Researcher: The target is a MalT-like TPR region domain-containing protein from leotiomyceta, possibly just one domain of it, and the binder is a nanobody.

Target sequence: MALGPKHTSTLFIVNNLGNFYANQGKLAEAEAMYSRVLQGYKMAIGPELLYSYIPALNTMFAFGDLFSRTDHKDMAKVIYIRALSGYTTV

Starting nanobody: QVQLVESGGGLAQAGGSLRLSCAASGRTSSINYMAWFRQPPGKEREFVAAGLSGLVIIYYADSVKGRFTISRDNAKNTVYLQMNSLKPEDTAVYYCAAGERWRGPGADGFDYWGQGTQVTVSS

How does this design sit on the target?

Modeller: All the structures and binding outcomes here come from computation; none is a measurement. Residues are numbered sequentially along each chain, without an antibody numbering scheme.

The nanobody meets a mostly helical surface. In CDR1, Asn32 and Tyr33 hydrogen-bond to the target's Ser35 and Glu31, respectively. In CDR2, Leu52 lies against the target's Phe63, Phe67 and Met75, Val56 against Leu38, Lys42 and Leu50, and Ile57 against Met60, Ile79 and Arg82. The binder's Ser53, Gly54 and Tyr59 hydrogen-bond to Ser35, Lys42 and Asp74, in that order. From CDR3, Arg101 rests on the target's Ala28 and Glu31, and Trp102 on Phe67, His72 and Met75.

Researcher: Take that as the template, the design each change is compared with. How does aspartate in place of Gly54, in CDR2, alter binding?

Modeller: It boosts predicted binding. Glycine offers only a backbone hydrogen bond to the target's Lys42. Aspartate keeps that bond, adds a salt bridge to the lysine, and packs against it and Gln39. The binder's Leu52 loses touch with Met75, but the new charge pairing probably outweighs that. This design becomes the template.

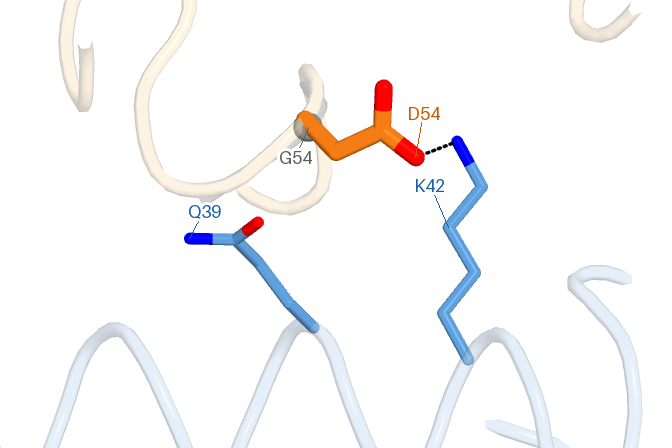
Aspartate in place of Gly54 beside Gln39 and Lys42, with the old residue gray, the new one orange and the target's residues blue. Each close-up shows one of several predicted models, with close polar atoms joined by dashes; some don't hold up in repeat predictions, and the text doesn't count them.

Researcher: Does serine in place of Asp108, in CDR3, weaken or strengthen binding?

Modeller: Neither; the prediction is about steady. Neither side chain has a lasting contact with the target, so removing the charge seems to cost the interface little. The template keeps Asp108.

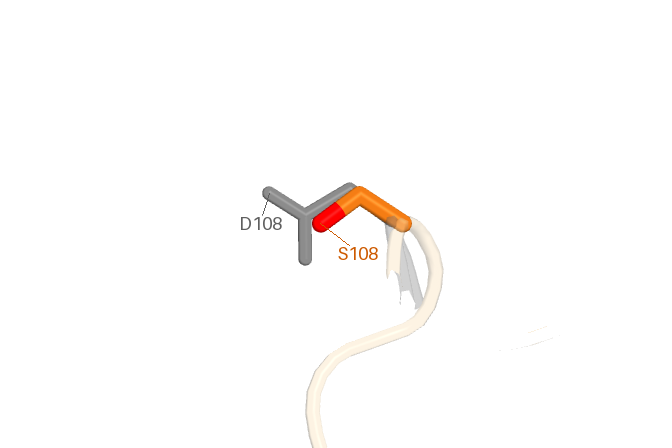
Serine in place of Asp108, with no target residue close enough to be drawn.

Researcher: How would you rate tryptophan in place of Ile57, in CDR2, for affinity?

Modeller: Strongly negative, by the prediction. Isoleucine fits against the target's Met60, Ile79 and Arg82, whereas the tryptophan design has no reliable placement on the target. Both side chains are hydrophobic, so the likely trouble is shape: a broad, rigid indole may not fit where a compact branched chain does. Ile57 stays.

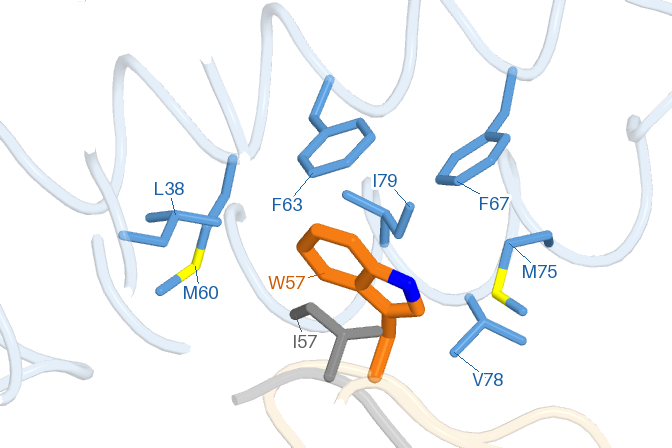
Tryptophan in place of Ile57, with the target's Met60, Phe63, Phe67 and Ile79 among the residues shown.

Researcher: Would lysine in place of its neighbour Val56 be a step backward?

Modeller: Yes, predicted binding worsens greatly. Valine nestles among the target's Leu38, Lys42, Leu50 and Tyr51, and its backbone hydrogen-bonds to Tyr51. With lysine, the model cannot settle on a binding position. A long, positive side chain is probably ill suited to a largely nonpolar patch that already has a lysine beside it. The template keeps valine.

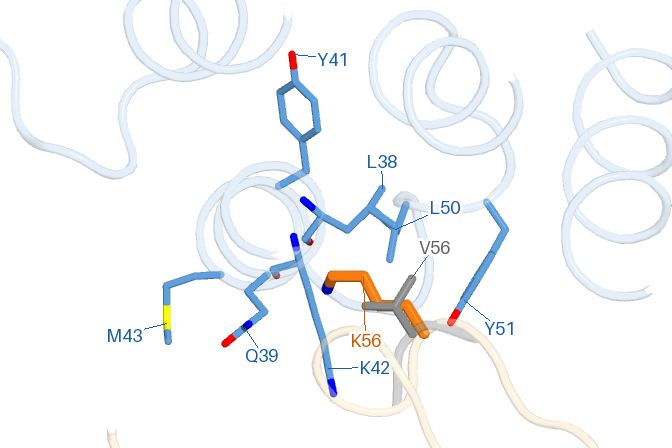
Lysine in place of Val56, laid onto the earlier design's pose near the target's Leu38, Lys42, Leu50 and Tyr51.

Researcher: What happens with leucine in place of Tyr33, arginine in place of Tyr59 and arginine in place of Gly104, one change in each CDR?

Modeller: Together they severely erode predicted binding, and no trustworthy complex emerges. In the template, Tyr33 hydrogen-bonds to the target's Glu31, which leucine's side chain cannot do. Tyr59 lies against Asp74 and Val78, while Gly104 only grazes His72. Losing both aromatic rings could be costly, and so could adding bulk at the glycine, but the effects cannot be separated. None is kept.

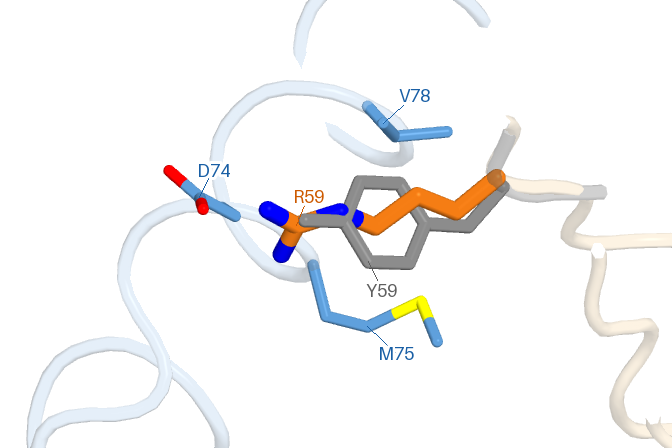
Arginine in place of Tyr59, laid onto the earlier design's pose beside the target's Asp74, Met75 and Val78.

Researcher: Is binding weaker or stronger with tyrosine in place of Asn32, in CDR1?

Modeller: Stronger, in the model. Asparagine hydrogen-bonds to the target's Ser35, while tyrosine gives up that bond and spreads across Ser35, Arg36 and Gln39. The binder's Ser53 also shifts its hydrogen bond to the backbone of Ser35. Covering more of the helix with a flat ring appears to be worth more than the small polar contact. Tyr32 joins Asp54 in the template.

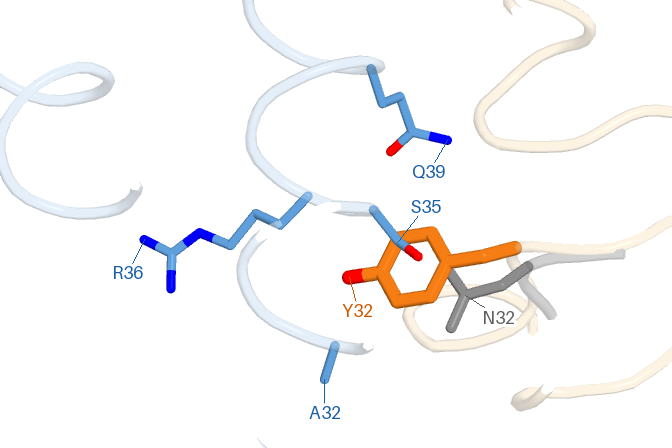
Tyrosine in place of Asn32, with the target's Ala32, Ser35, Arg36 and Gln39.

Researcher: Is proline in place of Leu52, in CDR2, positive, negative or null for affinity?

Modeller: Most likely negative, with a large predicted loss. Leucine packs against the target's Phe63 and Phe67, a natural match for a nonpolar side chain. The proline design has no convincing bound arrangement. Proline has less reach and constrains the backbone, so it may both give up that packing and distort the loop. Leu52 remains.

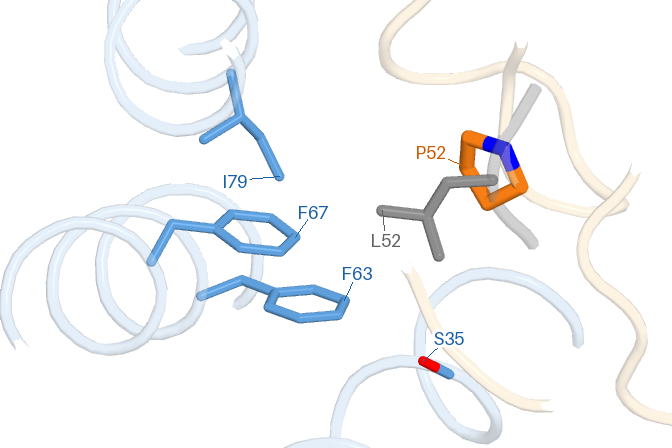
Proline in place of Leu52, laid onto the earlier design's pose near the target's Phe63 and Phe67.

Researcher: Would glycine in place of Asp111, in CDR3, set the binder back?

Modeller: Yes, predicted binding falls sharply, and the model is unsure where the nanobody sits. The contacts don't explain this, since Asp111 has no stable one with the target. It may help hold CDR3 in shape, which flexible glycine would do poorly, but that is conjecture. The aspartate stays.

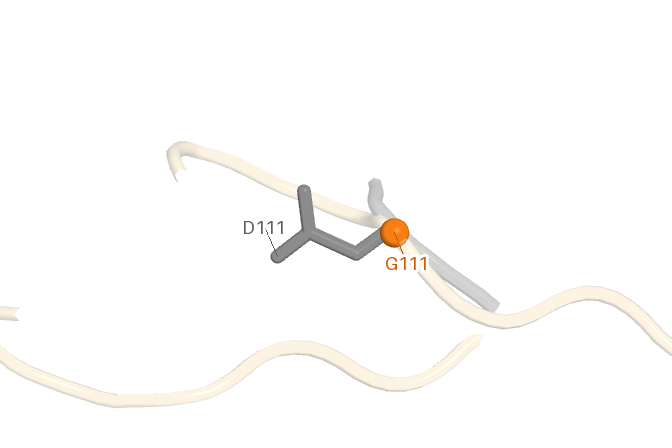
Glycine in place of Asp111, laid onto the earlier design's pose, with no target residue near enough to be drawn.

Researcher: What is the effect of threonine in place of Ile58 in CDR2, with arginine in place of Glu100 and serine in place of Gly106 in CDR3?

Modeller: They leave predicted binding about as it is. The binder's residue 58 just brushes the target's Val78 in either form, and positions 100 and 106 make no persistent contact before or after. That fits a neutral result, though opposing effects could be cancelling. The template is unchanged.

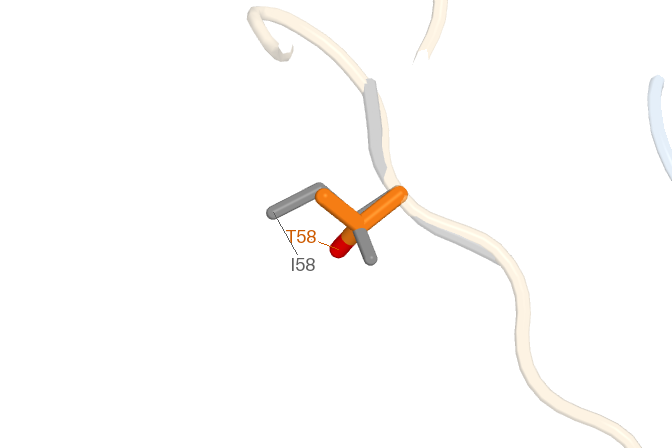
Threonine in place of Ile58, with no target residue close enough to be drawn.

Researcher: With Tyr32 now in the template, does serine in place of Asp108 weaken or strengthen binding?

Modeller: Neither; predicted binding again holds roughly level. The position still has no regular contact with the target, whichever residue fills it. Asp108 is retained.

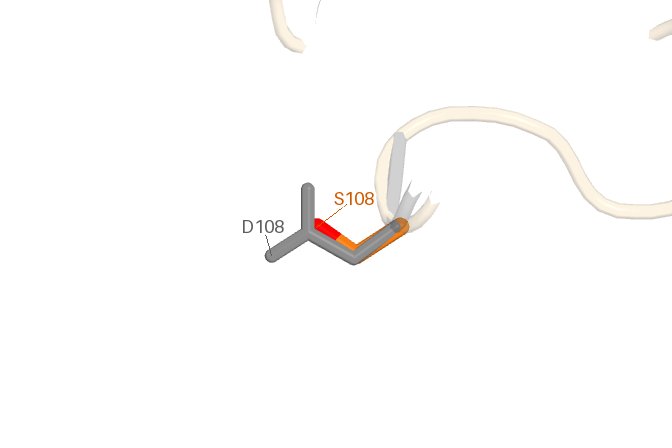
Serine in place of Asp108, with no target residue in drawing range.

Researcher: How do you rate glutamate in place of Tyr32, alanine in place of Leu55 in CDR2, and aspartate in place of Arg103 in CDR3, all together?

Modeller: Heavily negative for predicted affinity, with no dependable model of the complex. Glutamate removes the ring that covers the target's Ser35, Arg36 and Gln39. Leu55 and Arg103 only skim Tyr51 and His72, respectively. The lost ring is a plausible cause, but the smaller side chain at 55 or the charge reversal at 103 could also matter. All three are set aside.

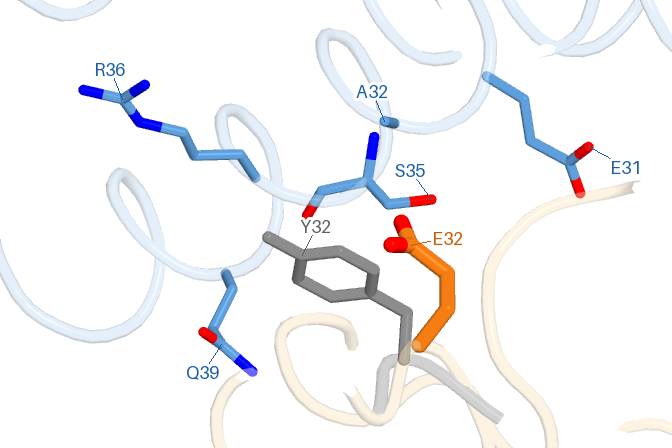
Glutamate in place of Tyr32, laid onto the earlier design's pose near the target's Ser35, Arg36 and Gln39.

Researcher: Would valine in place of Met34 in CDR1, with arginine in place of Glu100 and serine in place of Gly106, be a step backward?

Modeller: No, the model calls it a step forward. None of these positions holds a contact with the target before or after, so the interface offers no explanation. Arg100 and Ser106 gave no gain alongside Thr58, which might point to Val34, but Thr58 could have masked a benefit, and valine is not tested alone. An indirect effect on loop shape is possible. All three enter the template.

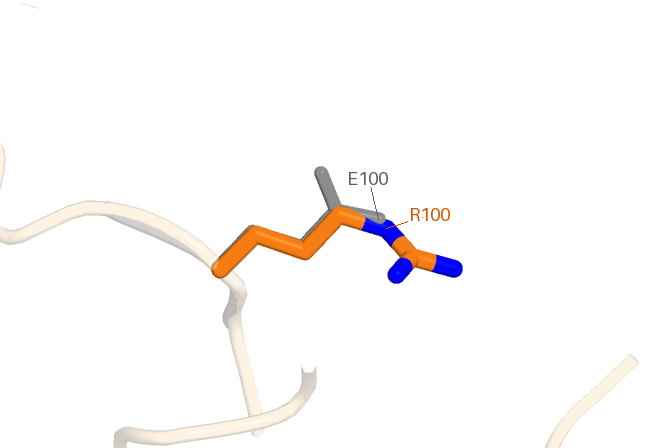
Arginine in place of Glu100, with no target residue close enough to be drawn.

Researcher: What about asparagine in place of Tyr32, threonine in place of Ile58 and serine in place of Asp108?

Modeller: That combination greatly erodes predicted binding. Asparagine regains its hydrogen bond to the target's Ser35 but does not reach Arg36 or Gln39. The binder's Ser53 leaves Gln39 and the backbone of Ser35 for its original contacts with that serine, and Tyr33 picks up Phe67. Position 58 still hardly meets Val78, and 108 stays clear of the target. The visible differences centre on position 32, but this design alone cannot apportion the loss. The template stands.

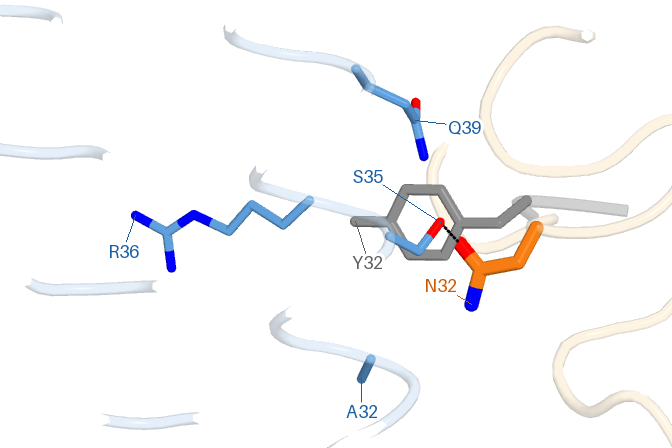
Asparagine in place of Tyr32, beside the target's Ala32, Ser35, Arg36 and Gln39.

Researcher: Does histidine in place of Arg103 make binding weaker or stronger?

Modeller: Neither; it is predicted to be much the same. Both side chains make only glancing contact with the target's His72, so little seems to depend on arginine's length or full positive charge. Arg103 stays.

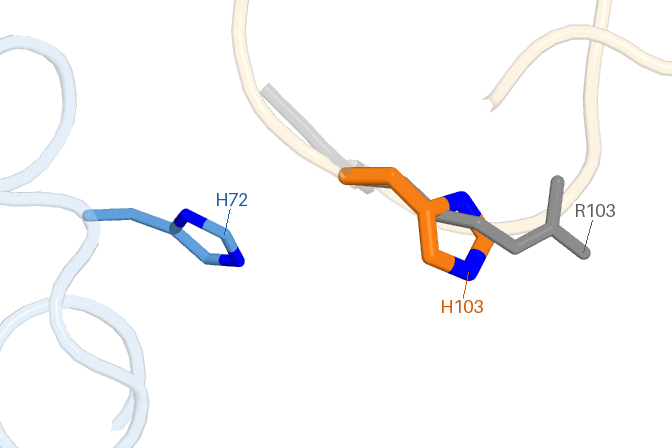
Histidine in place of Arg103, next to the target's His72.

Researcher: And your rating for glycine in place of Asp54?

Modeller: Negative, according to the prediction. The backbone hydrogen bond to the target's Lys42 survives, but the salt bridge and packing against that lysine disappear. The binder's Ser53 gains contact with Ser35, apparently too little to compensate. The acidic side chain thus looks useful in this template too, and it is kept.

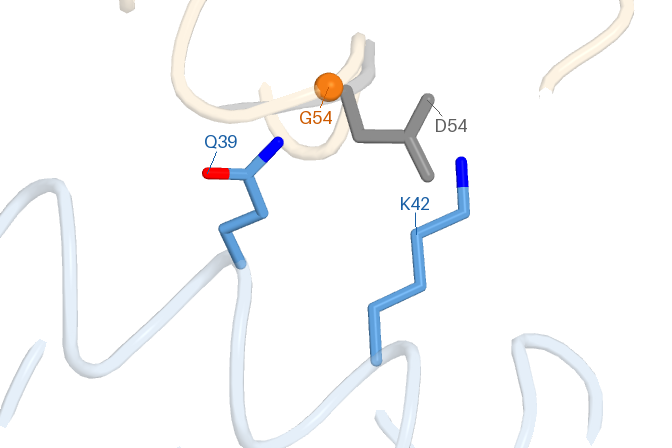
Glycine in place of Asp54, with the target's Gln39 and Lys42.

Researcher: Would asparagine in place of Tyr32, by itself, be a step backward?

Modeller: Yes, predicted binding worsens. Contact with the target's Arg36 and Gln39 gives way to the hydrogen bond with Ser35, and the binder's Ser53 and Tyr33 shift as they did in the combined design. This isolates the value of tyrosine. The drop is smaller than with Thr58 and Ser108 included, suggesting that one or both add a cost there, which their contacts don't explain. Tyr32 stays.

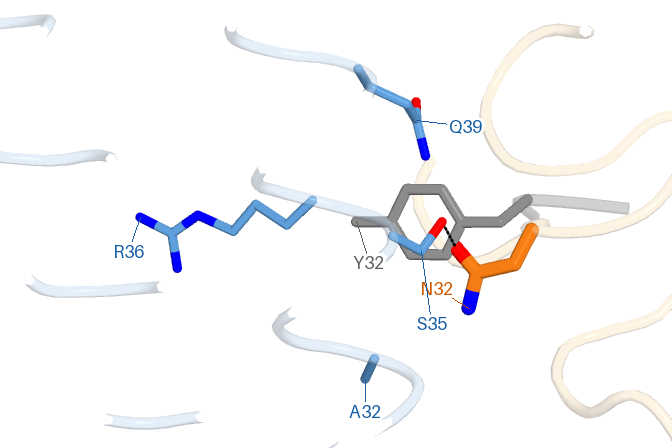
Asparagine in place of Tyr32, shown with the target's Ser35, Arg36 and Gln39.

Researcher: Which design comes out best overall?

Modeller: The one carrying Tyr32, Val34, Asp54, Arg100 and Ser106. It is predicted to bind far better than the starting nanobody, and its interface is modelled with confidence.

Its sequence: QVQLVESGGGLAQAGGSLRLSCAASGRTSSIYYVAWFRQPPGKEREFVAAGLSDLVIIYYADSVKGRFTISRDNAKNTVYLQMNSLKPEDTAVYYCAAGRRWRGPSADGFDYWGQGTQVTVSS

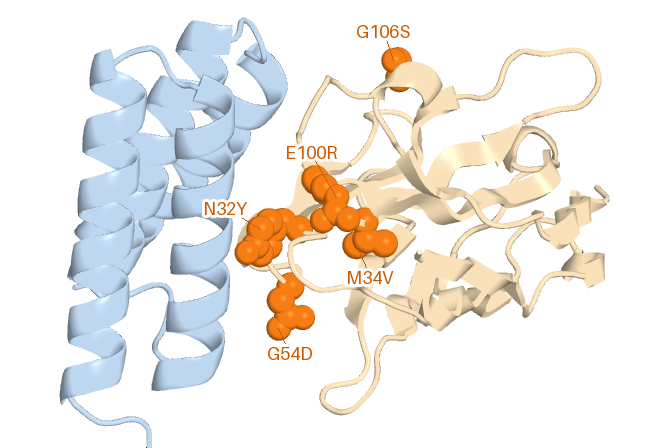
The whole final complex, with the target pale blue, the binder pale orange and the side chains that differ from the start as orange spheres.

Researcher: So what does this target want from a binder?

Modeller: The predictions favor an acidic side chain at binder position 54, paired with the target's Lys42, and a tyrosine ring at 32, lying across Ser35, Arg36 and Gln39. They also favor aliphatic side chains in CDR2: Leu52 against the target's Phe63 and Phe67, Val56 among Leu38, Leu50 and Tyr51, and Ile57 against Ile79 and Arg82.

Around these, the binder's Tyr33 and Arg101 engage Glu31, by a hydrogen bond and a salt bridge respectively. Tyr59 bonds to Asp74, and Trp102 rests on Phe67, His72 and Met75. None of these four is varied alone, so their individual worth is uncertain. Val34, Arg100 and Ser106 are favored as a set, for reasons the contacts don't reveal.

The predictions argue against proline at 52, lysine at 56, tryptophan at 57, or going back to Asn32 or Gly54. Histidine at 103 and serine at 108 each look tolerable alone. But a position without target contacts is not necessarily free to vary: glycine at 111 brings a large predicted loss.